Reading a nanobody interface on a DUF2188 domain-containing protein

Target, a DUF2188 domain-containing protein from Alkalibacterium putridalgicola (possibly one domain of it): MTPADNNRGNYFEKRAGTDDARYHVVTGEDARWEVKKEGEREAIFETNDKDEAIEEASKRAEEAETKVIVHGQDGQIEDQIEFDQ
Starting binder, a nanobody: QVQLQESGGGLVQAGGSLRLSCAASGRTRHVSGMAWFRQTPGKEREFVAAIKMYTGTTLYADSVKGRLTISRGNAKNTVSLQMNVLKPDDTAVYYCAAGRIRRGLEFDYWGQGTQVTVSS

A model of the two together, with the target as the first chain:
């Protein structure tokens, strides 16, 4: 862990990210798909079905008027779905 | 990449009701909003109603509030427009639109339209 990771996560997420925090669809352990909100350690939703994870992330992102960042199994960003104005 | 198909148009007497439906198909992952517009010959296309597909939040033009209702349909990526107490002024081609709801109500995808005719 680097100092920049800790400072960036804590400061940004508590102040700017609360209203604009994005939702990520990422792989977790055992190749399951997780929905994670920026700044939160725990997945808020897990599934074997990537499309289900994207749907769950999209519901939350639409309510929060933010974005979904969709990752591939290798961790690279594959798609971004926008709900912000 | 997204195709929209409207249905349910037709001829109806004033005071009657009609229900329009629109189904989106294709690459719908980025379709977060759907809307209805209408157009009479010689006039600009007029916003009627829009809905956010995940939250169900709706927006209406003032001219139709209380008489026309947009809702999500039973099938995925489907919306409907319930039209009650119809007036001859409601005669128009009704267009379904879809995409991301942006300021200015600009949509990426449009259907071919369905005719609604309200007779006196």
């Amino acid at each position: 862990m680097t100092p920049a990771d800790n400072n960036r996560g804590n400061y940004f997420e508590k102040r700017a990210g609360t209203d604009d925090a994005r939702y990520h669809v990422v792989t977790g352990e055992d190749a399951r798909w997780e929905v994670k909100k920026e700044g939160e350690r725990e997945a808020i939703f897990e599934t074997n079905d990537k499309d289900e994870a994207i749907e769950e992330a999209s519901k939350r992102a639409e309510e929060a008027e933010t974005k979904v960042i969709v990752h591939g199994q290798d961790g690279q960003i594959e798609d971004q779905i926008e709900f912000d104005q | 990449q997204v195709q929209l198909q409207e249905s349910g148009g037709g001829l109806v007497q004033a005071g009657g009701s009609l229900r329009l439906s629109c189904a989106a198909s294709g690459r719908t992952r980025h379709v977060s909003g759907m809307a209805w517009f209408r157009q009479t010959p010689g006039k600009e296309r007029e916003f009627v109603a829009a809905i956010k597909m995940y939250t169900g939040t709706t927006l209406y033009a003032d001219s139709v509030k209380g008489r026309l209702t947009i809702s999500r349909g039973n099938a995925k990526n489907t919306v409907s427009l319930q039209m009650n107490v119809l007036k001859p002024d409601d005669t128009a081609v009704y267009y379904c639109a879809a995409g991301r709801i942006r300021r200015g109500l600009e949509f990426d995808y449009w259907g071919q339209g369905t005719q609604v005719t309200v007779s006196s």

Both chains are numbered sequentially along the sequences shown. All structures here are computed, and each outcome is a predicted shift in binding that nobody has measured.

Where does the nanobody sit? The target offers helix residues Asp51, Ile54, Glu55, Ser58, Lys59, Glu62 and Glu63, strand residues around Asp79 to Ile81, and a loop around Phe83 and Gln85. Much of this surface is acidic, with greasy spots at Ile54, Ile81 and Phe83. In the binder's CDR1, Arg29 pairs with the target's Asp51 and Asp79, His30 hydrogen-bonds to Asp79, and Ser32 lies against Phe83. In CDR2, Lys52, Tyr54 and Thr55 gather around the target's Glu62. Framework Lys76 pairs with Glu55, and Arg100 of CDR3 pairs with Glu82 and Asp84. This design is the first current lead, and each trial changes whichever lead then stands.

1. Q: The binder's Ser32, in CDR1, rests against the target's Phe83. What happens with S32P?
A: Computed binding goes down, and the serine stays. The model gives no reliable placement for Pro32, so its contacts can't be read. One inference is that proline's rigid ring restricts the loop's backbone.

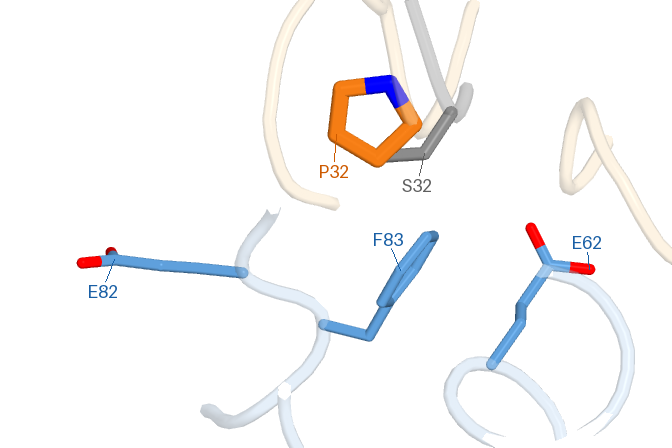
Close-up of S32P, with the old side chain gray, the new one orange, and the target's Glu62, Glu82 and Phe83 blue. The close-ups each come from a single predicted structure, whose polar contacts are dashed; the discussion ignores those that don't recur across predictions.

2. Q: Arg100, in the binder's CDR3, pairs with the target's Glu82 and Asp84, and its side chain also hydrogen-bonds to the backbone of Asp84. Does R100K change much?
A: Predicted binding is about the same, so the current lead keeps its arginine. Lys100 reproduces every one of those contacts. Presumably a positive charge is what matters most here, and either residue supplies it.

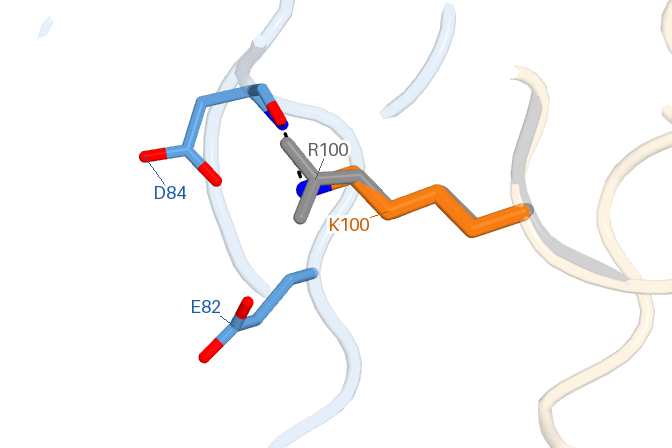
Close-up of R100K beside the target's Glu82 and Asp84, with the old binder laid onto the new pose.

3. Q: Back to Ser32, near the target's Phe83. What does an acid do there, in S32D?
A: It is a far poorer predicted binder, and the lead is unchanged. The pose is too uncertain to show what Asp32 would touch. A likely reason is charge: Glu62 and Glu82 of the target are close by, and a new negative charge would be repelled.

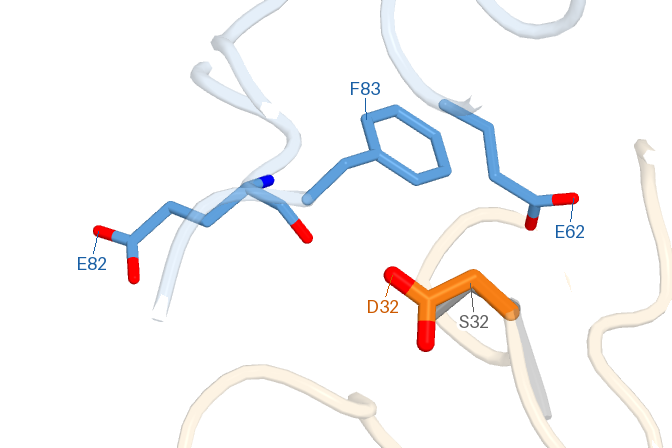
Close-up of S32D near the target's Glu62, Glu82 and Phe83, with the variant laid onto the earlier design's pose.

4. Q: Arg29 in CDR1 forms salt bridges with the target's Asp51 and Asp79 and also lies against Ile54 and Ile81. Could a purely greasy side chain serve, as in R29I?
A: The trial ends in a predicted loss, and Arg29 remains. No dependable pose is available for Ile29. Isoleucine could suit the target's two isoleucines, but it cannot pair with the aspartates, which may be the cost.

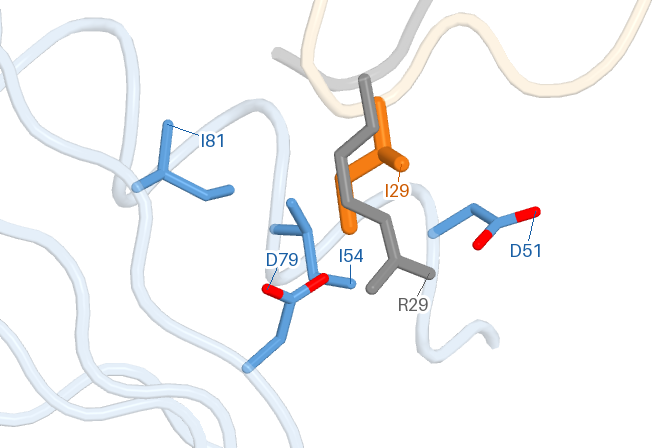
Close-up of R29I with the target's Asp51, Ile54, Asp79 and Ile81.

5. Q: Lys52, in the binder's CDR2, sits along the target's Glu62. What if it becomes aromatic, in K52Y?
A: This variant is predicted to bind much worse, so Lys52 is kept. Where Tyr52 would settle is unclear from the model. The mutation removes a positive charge from an acidic neighborhood, which plausibly accounts for the drop.

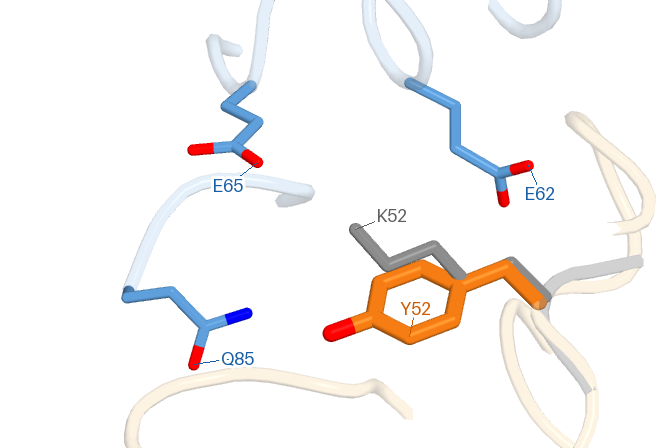
Close-up of K52Y near the target's Glu62, Glu65 and Gln85, with the variant laid onto the earlier design's pose.

6. Q: Tyr54 in CDR2 covers the target's Ser58, Lys59, Glu62 and Phe83, while its backbone hydrogen-bonds to Glu62. How much rests on the side chain? Y54A trims it away.
A: Predicted binding is greatly reduced, and the tyrosine stays. The model does not settle on contacts for Ala54. The inference is simple: alanine is too small to cover what the ring covers.

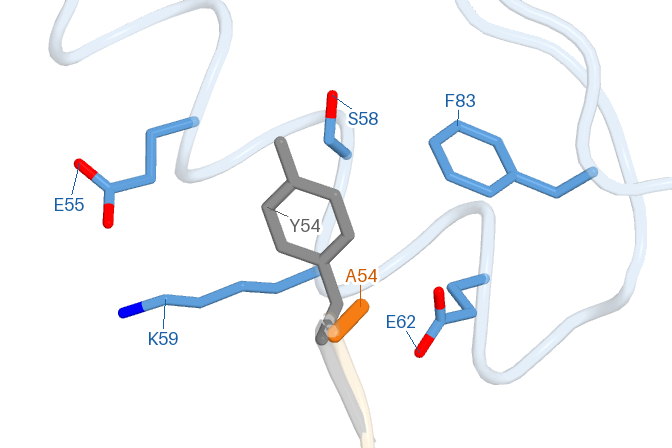
Close-up of Y54A with the target's Glu55, Ser58, Lys59, Glu62 and Phe83, the variant laid onto the earlier design's pose.

7. Q: At the same Tyr54, with the same contacts, what does a charged replacement do? The mutation is Y54D.
A: Computed binding goes down sharply, leaving the current lead in place. Again the new residue has no trustworthy position. Aspartate is small and negative, and probably unwelcome so near the target's Glu62.

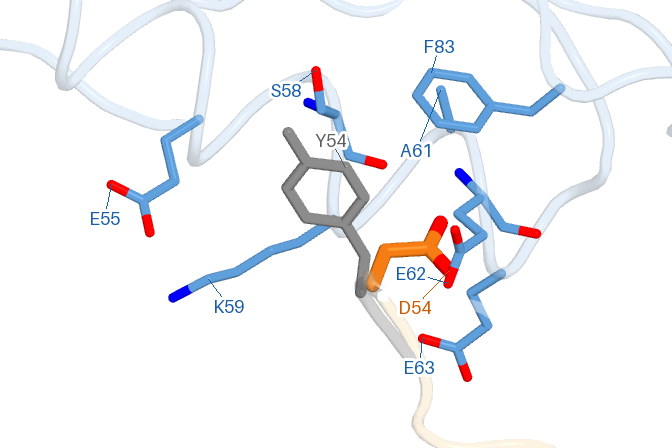
Close-up of Y54D with the target's Glu55, Ser58, Lys59, Ala61, Glu62, Glu63 and Phe83, the variant laid onto the earlier design's pose.

8. Q: Next to Arg100 in CDR3 is Ile101, which makes only slight contact with the target's Gln85. What does I101Y do?
A: It is a better predicted binder and becomes the current lead. The backbone of Tyr101 now hydrogen-bonds to Gln85. Since that bond doesn't come from the side chain, the contacts leave the ring's own part unexplained; perhaps it helps the loop settle.

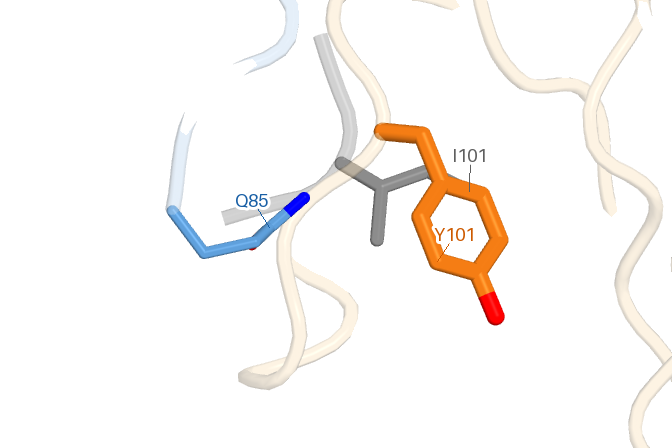
Close-up of I101Y beside the target's Gln85.

9. Q: With Tyr101 in place, Arg100 still pairs with the target's Glu82 and Asp84 and hydrogen-bonds to the backbone of Asp84. Does R100K behave differently on this lead?
A: Predicted binding is essentially unchanged, and the lead keeps Arg100. Lys100 retains the salt bridge with Glu82 and the bond to Asp84's backbone but loses the salt bridge with Asp84, while the binder's Arg29 now touches Ile54. The shared positive charge is again the likely reason for so small an effect.

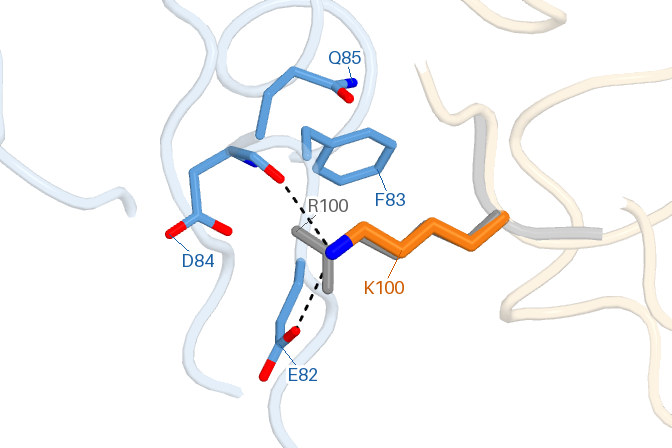
Close-up of R100K with the target's Glu82, Phe83, Asp84 and Gln85.

10. Q: Tyr54 now reaches the target's Glu55 as well as Ser58, Lys59, Glu62 and Phe83, and keeps its backbone bond to Glu62. Would an uncharged polar residue do, in Y54N?
A: A large predicted loss follows, so nothing is carried forward. The pose is not firm enough to list contacts for Asn54. Asparagine brings no charge, so its smaller size and lack of a ring are the probable shortcomings.

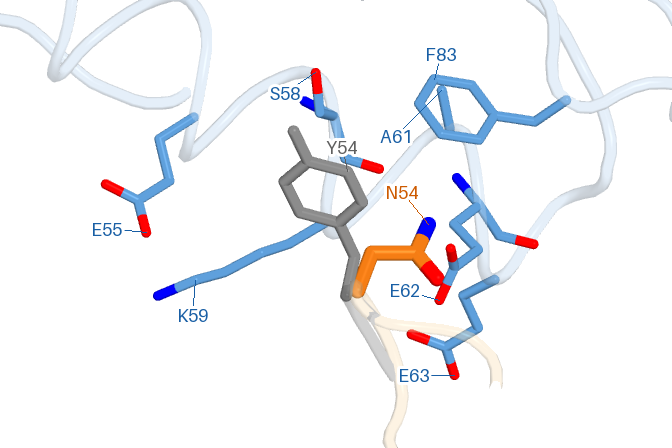
Close-up of Y54N with the target's Glu55, Ser58, Lys59, Ala61, Glu62, Glu63 and Phe83, the variant laid onto the earlier design's pose.

11. Q: Ser32 still lies against the target's Phe83. Asparagine has nearly the shape of aspartate but no charge. What does S32N do?
A: Computed binding goes up, and Asn32 joins the current lead. It stays against Phe83, and its side chain adds a hydrogen bond to the backbone of Glu82. A neutral polar group that can make this bond without repelling nearby acids may explain the gain.

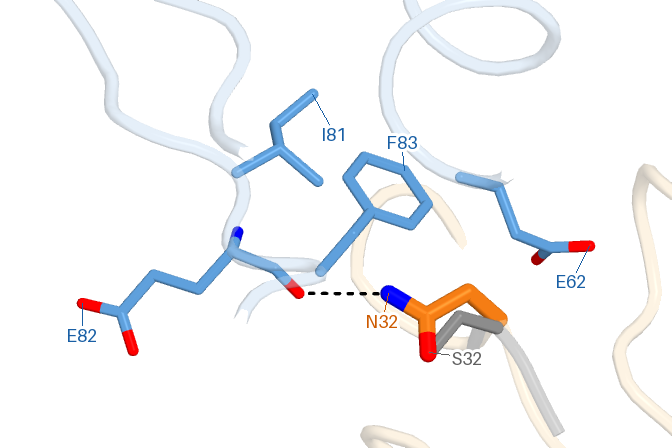
Close-up of S32N with the target's Glu62, Ile81, Glu82 and Phe83.

12. Q: Two neighbors in CDR1 change together, in R29T/H30Y. In the current lead, Arg29 pairs with the target's Asp79 and touches Ile81; His30 hydrogen-bonds to Asp79 and also touches Ile81. What does the pair do?
A: Predicted binding is improved, and both mutations enter the lead. Thr29 hydrogen-bonds to Asp51 and rests on Asp51 and Ile54, while Tyr30 lies against Ile54 and Ile81. Elsewhere, the binder's Arg27 now pairs with Asp51, and Arg100 turns to Asp79 and the backbone of Gln80. In exchange, Asn32 gives up its bond to Glu82's backbone, Lys52 a salt bridge with Glu65, and Tyr54 its contact with Glu55. An aromatic ring on two isoleucines is a sensible fit, but the trial cannot say which mutation earns the gain.

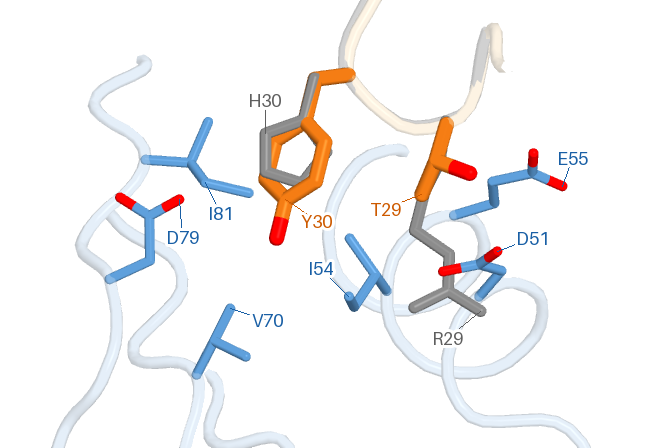
Close-up of R29T/H30Y with the target's Asp51, Ile54, Glu55, Val70, Asp79 and Ile81, the old binder laid onto the new pose.

13. Q: Asn32 now keeps only its contact with the target's Phe83. Would a large aromatic partner suit that ring, in N32W?
A: It is a much poorer predicted binder, and Asn32 stays. No clear placement emerges for Trp32. Tryptophan is far bulkier than asparagine, so crowding is a reasonable guess.

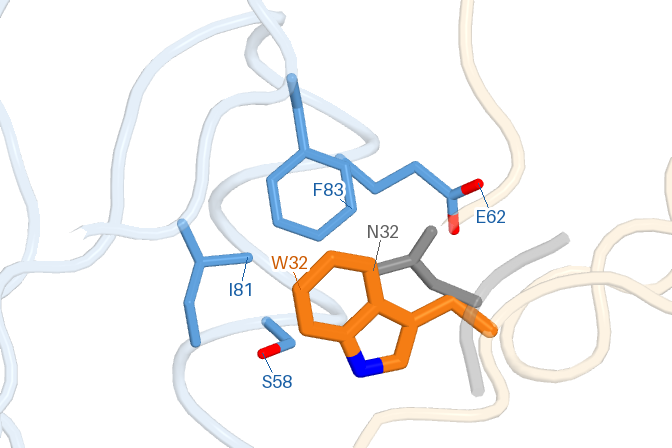
Close-up of N32W with the target's Ser58, Glu62, Ile81 and Phe83.

14. Q: Two CDR2 positions change at once, in K52R/Y54E. Lys52 touches the target's Glu62; Tyr54 covers Ser58, Lys59 and Glu62 and bonds to Glu62 through its backbone. What is the combined effect?
A: The double variant is predicted to bind far worse, so neither mutation is kept. The modelled contacts of both new residues are unreliable. Glu54 would put a negative charge near Glu62, a plausible problem, but the trial does not separate it from any effect of Arg52.

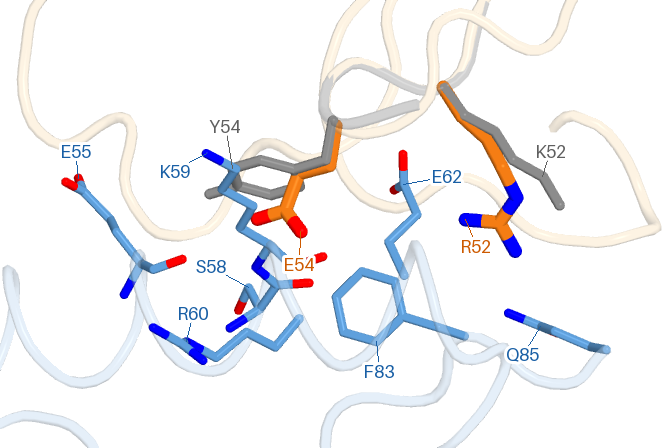
Close-up of K52R/Y54E with the target's Glu55, Ser58, Lys59, Arg60, Glu62, Phe83 and Gln85, the variant laid onto the earlier design's pose.

15. Q: Can two starting residues return, in T29R/Y101I? Thr29 hydrogen-bonds to the target's Asp51 and touches Ile54; the backbone of Tyr101 bonds to Gln85.
A: There is a large predicted loss, and the lead holds. Neither returning residue has a confident position, so the contacts do not explain the result. Nor can the loss be divided between the two mutations.

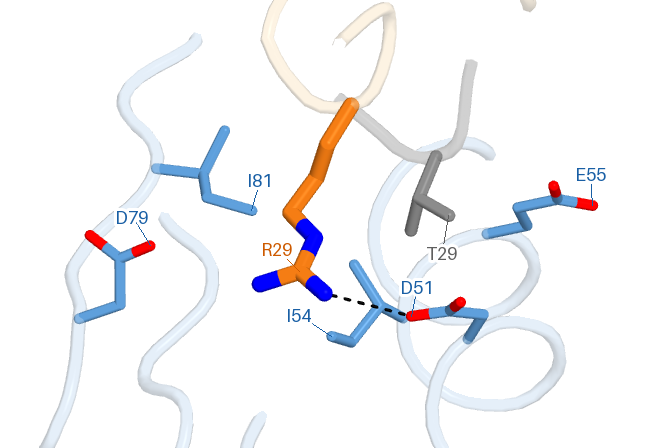
Close-up of T29R, from the T29R/Y101I variant, with the target's Asp51, Ile54, Glu55, Asp79 and Ile81.

16. Q: Tyr54 covers the target's Ser58, Lys59 and Glu62, with its backbone bond to Glu62. Is greasy bulk enough, in Y54L?
A: Computed binding goes down by a wide margin, and Tyr54 remains. Leu54 cannot be placed with confidence. Leucine has bulk but no aromatic ring or hydroxyl, so tyrosine's mixed character probably matters.

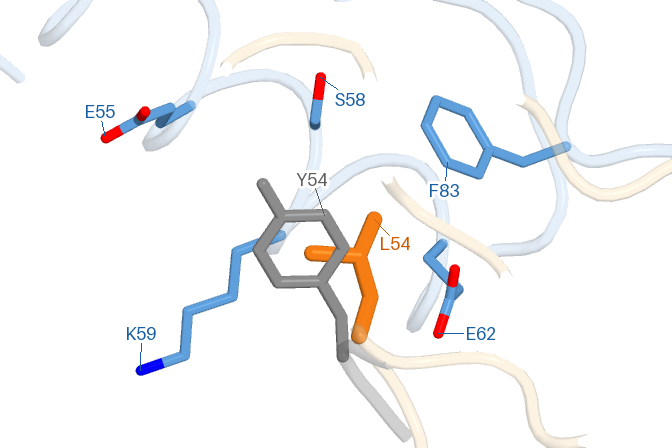
Close-up of Y54L with the target's Glu55, Ser58, Lys59, Glu62 and Phe83, the variant laid onto the earlier design's pose.

17. Q: Arg27, in CDR1, forms a salt bridge with the target's Asp51. What does R27F do?
A: Predicted binding is strongly reduced, so the arginine is kept. The model offers no settled contacts for Phe27. Phenylalanine has no charge to pair with the aspartate, the likeliest reason for the fall.

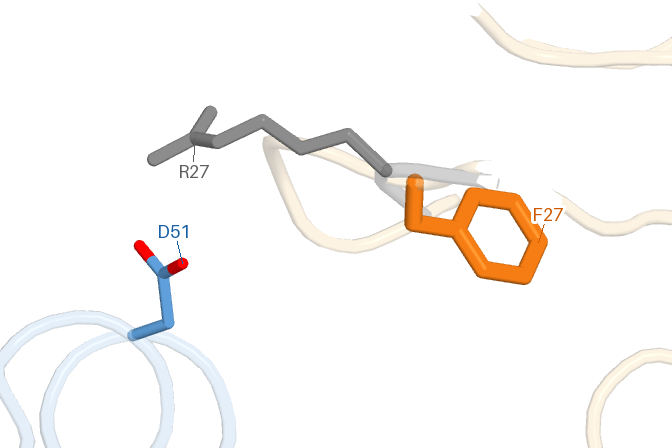
Close-up of R27F beside the target's Asp51, with the variant laid onto the earlier design's pose.

18. Q: Tyr30 lies against the target's Ile54 and Ile81. What if an acid takes its place, in Y30D?
A: This is a far poorer predicted binder, and Tyr30 stays in the lead. Asp30 has no dependable pose. A small charged group is a poor match for two greasy side chains, which may be the cause.

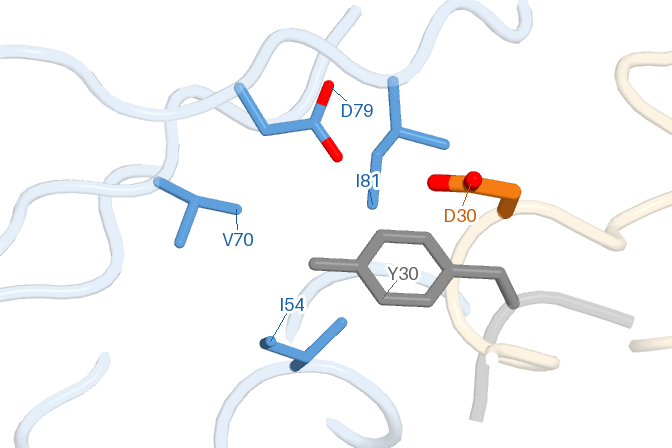
Close-up of Y30D with the target's Ile54, Val70, Asp79 and Ile81.

19. Q: Arg100 now pairs with the target's Asp79, and its side chain hydrogen-bonds to the backbone of Gln80. Lysine has been tried here on earlier leads; what about a residue with no charge, in R100I?
A: The mutation is predicted to bind much worse, and Arg100 is retained. Ile100 only grazes Ile81. The binder's Tyr30 gains a hydrogen bond and contact with Asp79, but Tyr101 loses its backbone bond to Gln85. The missing positive charge beside Asp79 is the probable main cost.

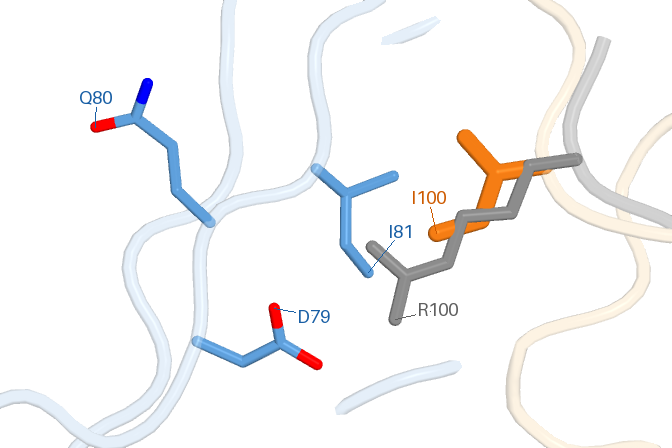
Close-up of R100I with the target's Asp79, Gln80 and Ile81.

The overall best is therefore the lead from the twelfth trial, carrying I101Y, S32N and R29T/H30Y. It is a far better predicted binder than the starting design; whether it binds in reality is unknown.

Final design: QVQLQESGGGLVQAGGSLRLSCAASGRTTYVNGMAWFRQTPGKEREFVAAIKMYTGTTLYADSVKGRLTISRGNAKNTVSLQMNVLKPDDTAVYYCAAGRYRRGLEFDYWGQGTQVTVSS

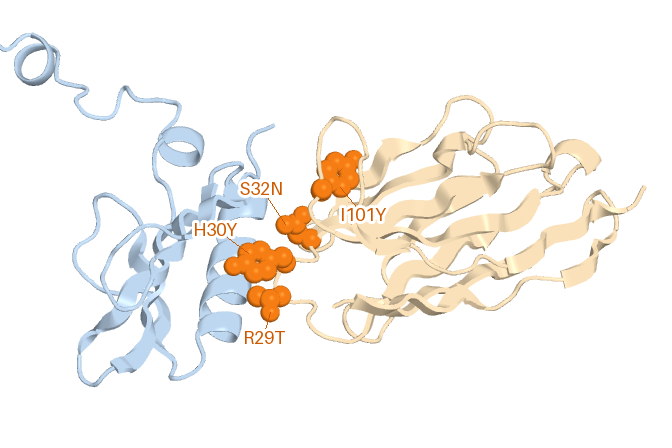
The whole final complex, with the target pale blue, the binder pale orange, and the side chains that differ from the start shown as orange spheres.

What does this target want from a binder? The predictions favor positive charge facing its acids. Arg27 serves Asp51, and phenylalanine fails to replace it. Position 100 wants a basic residue: lysine matches arginine on the earlier leads, though it is untested on the final one, and isoleucine does badly. Lys52 suits the area around Glu62 better than tyrosine does, while arginine there was tried only alongside a mutation at 54.

Position 54 favors tyrosine most clearly. Alanine, aspartate, asparagine and leucine all lose heavily, as does glutamate in its double variant. At position 32 the predictions favor a modest, neutral, polar side chain: asparagine over serine, with proline, aspartate and tryptophan all worse. Position 101 favors tyrosine over isoleucine, for reasons the contacts only partly show.

Positions 29 and 30 call for more caution. Threonine and tyrosine improve the prediction together, so their separate shares are unknown. Tyr30 suits the greasy patch of Ile54 and Ile81, where aspartate fares badly. Thr55 and Lys76 also contact the target's acids, but neither was varied. Above all, the predictions advise against adding negative charge to the binder's face, shrinking Tyr54, or crowding position 32.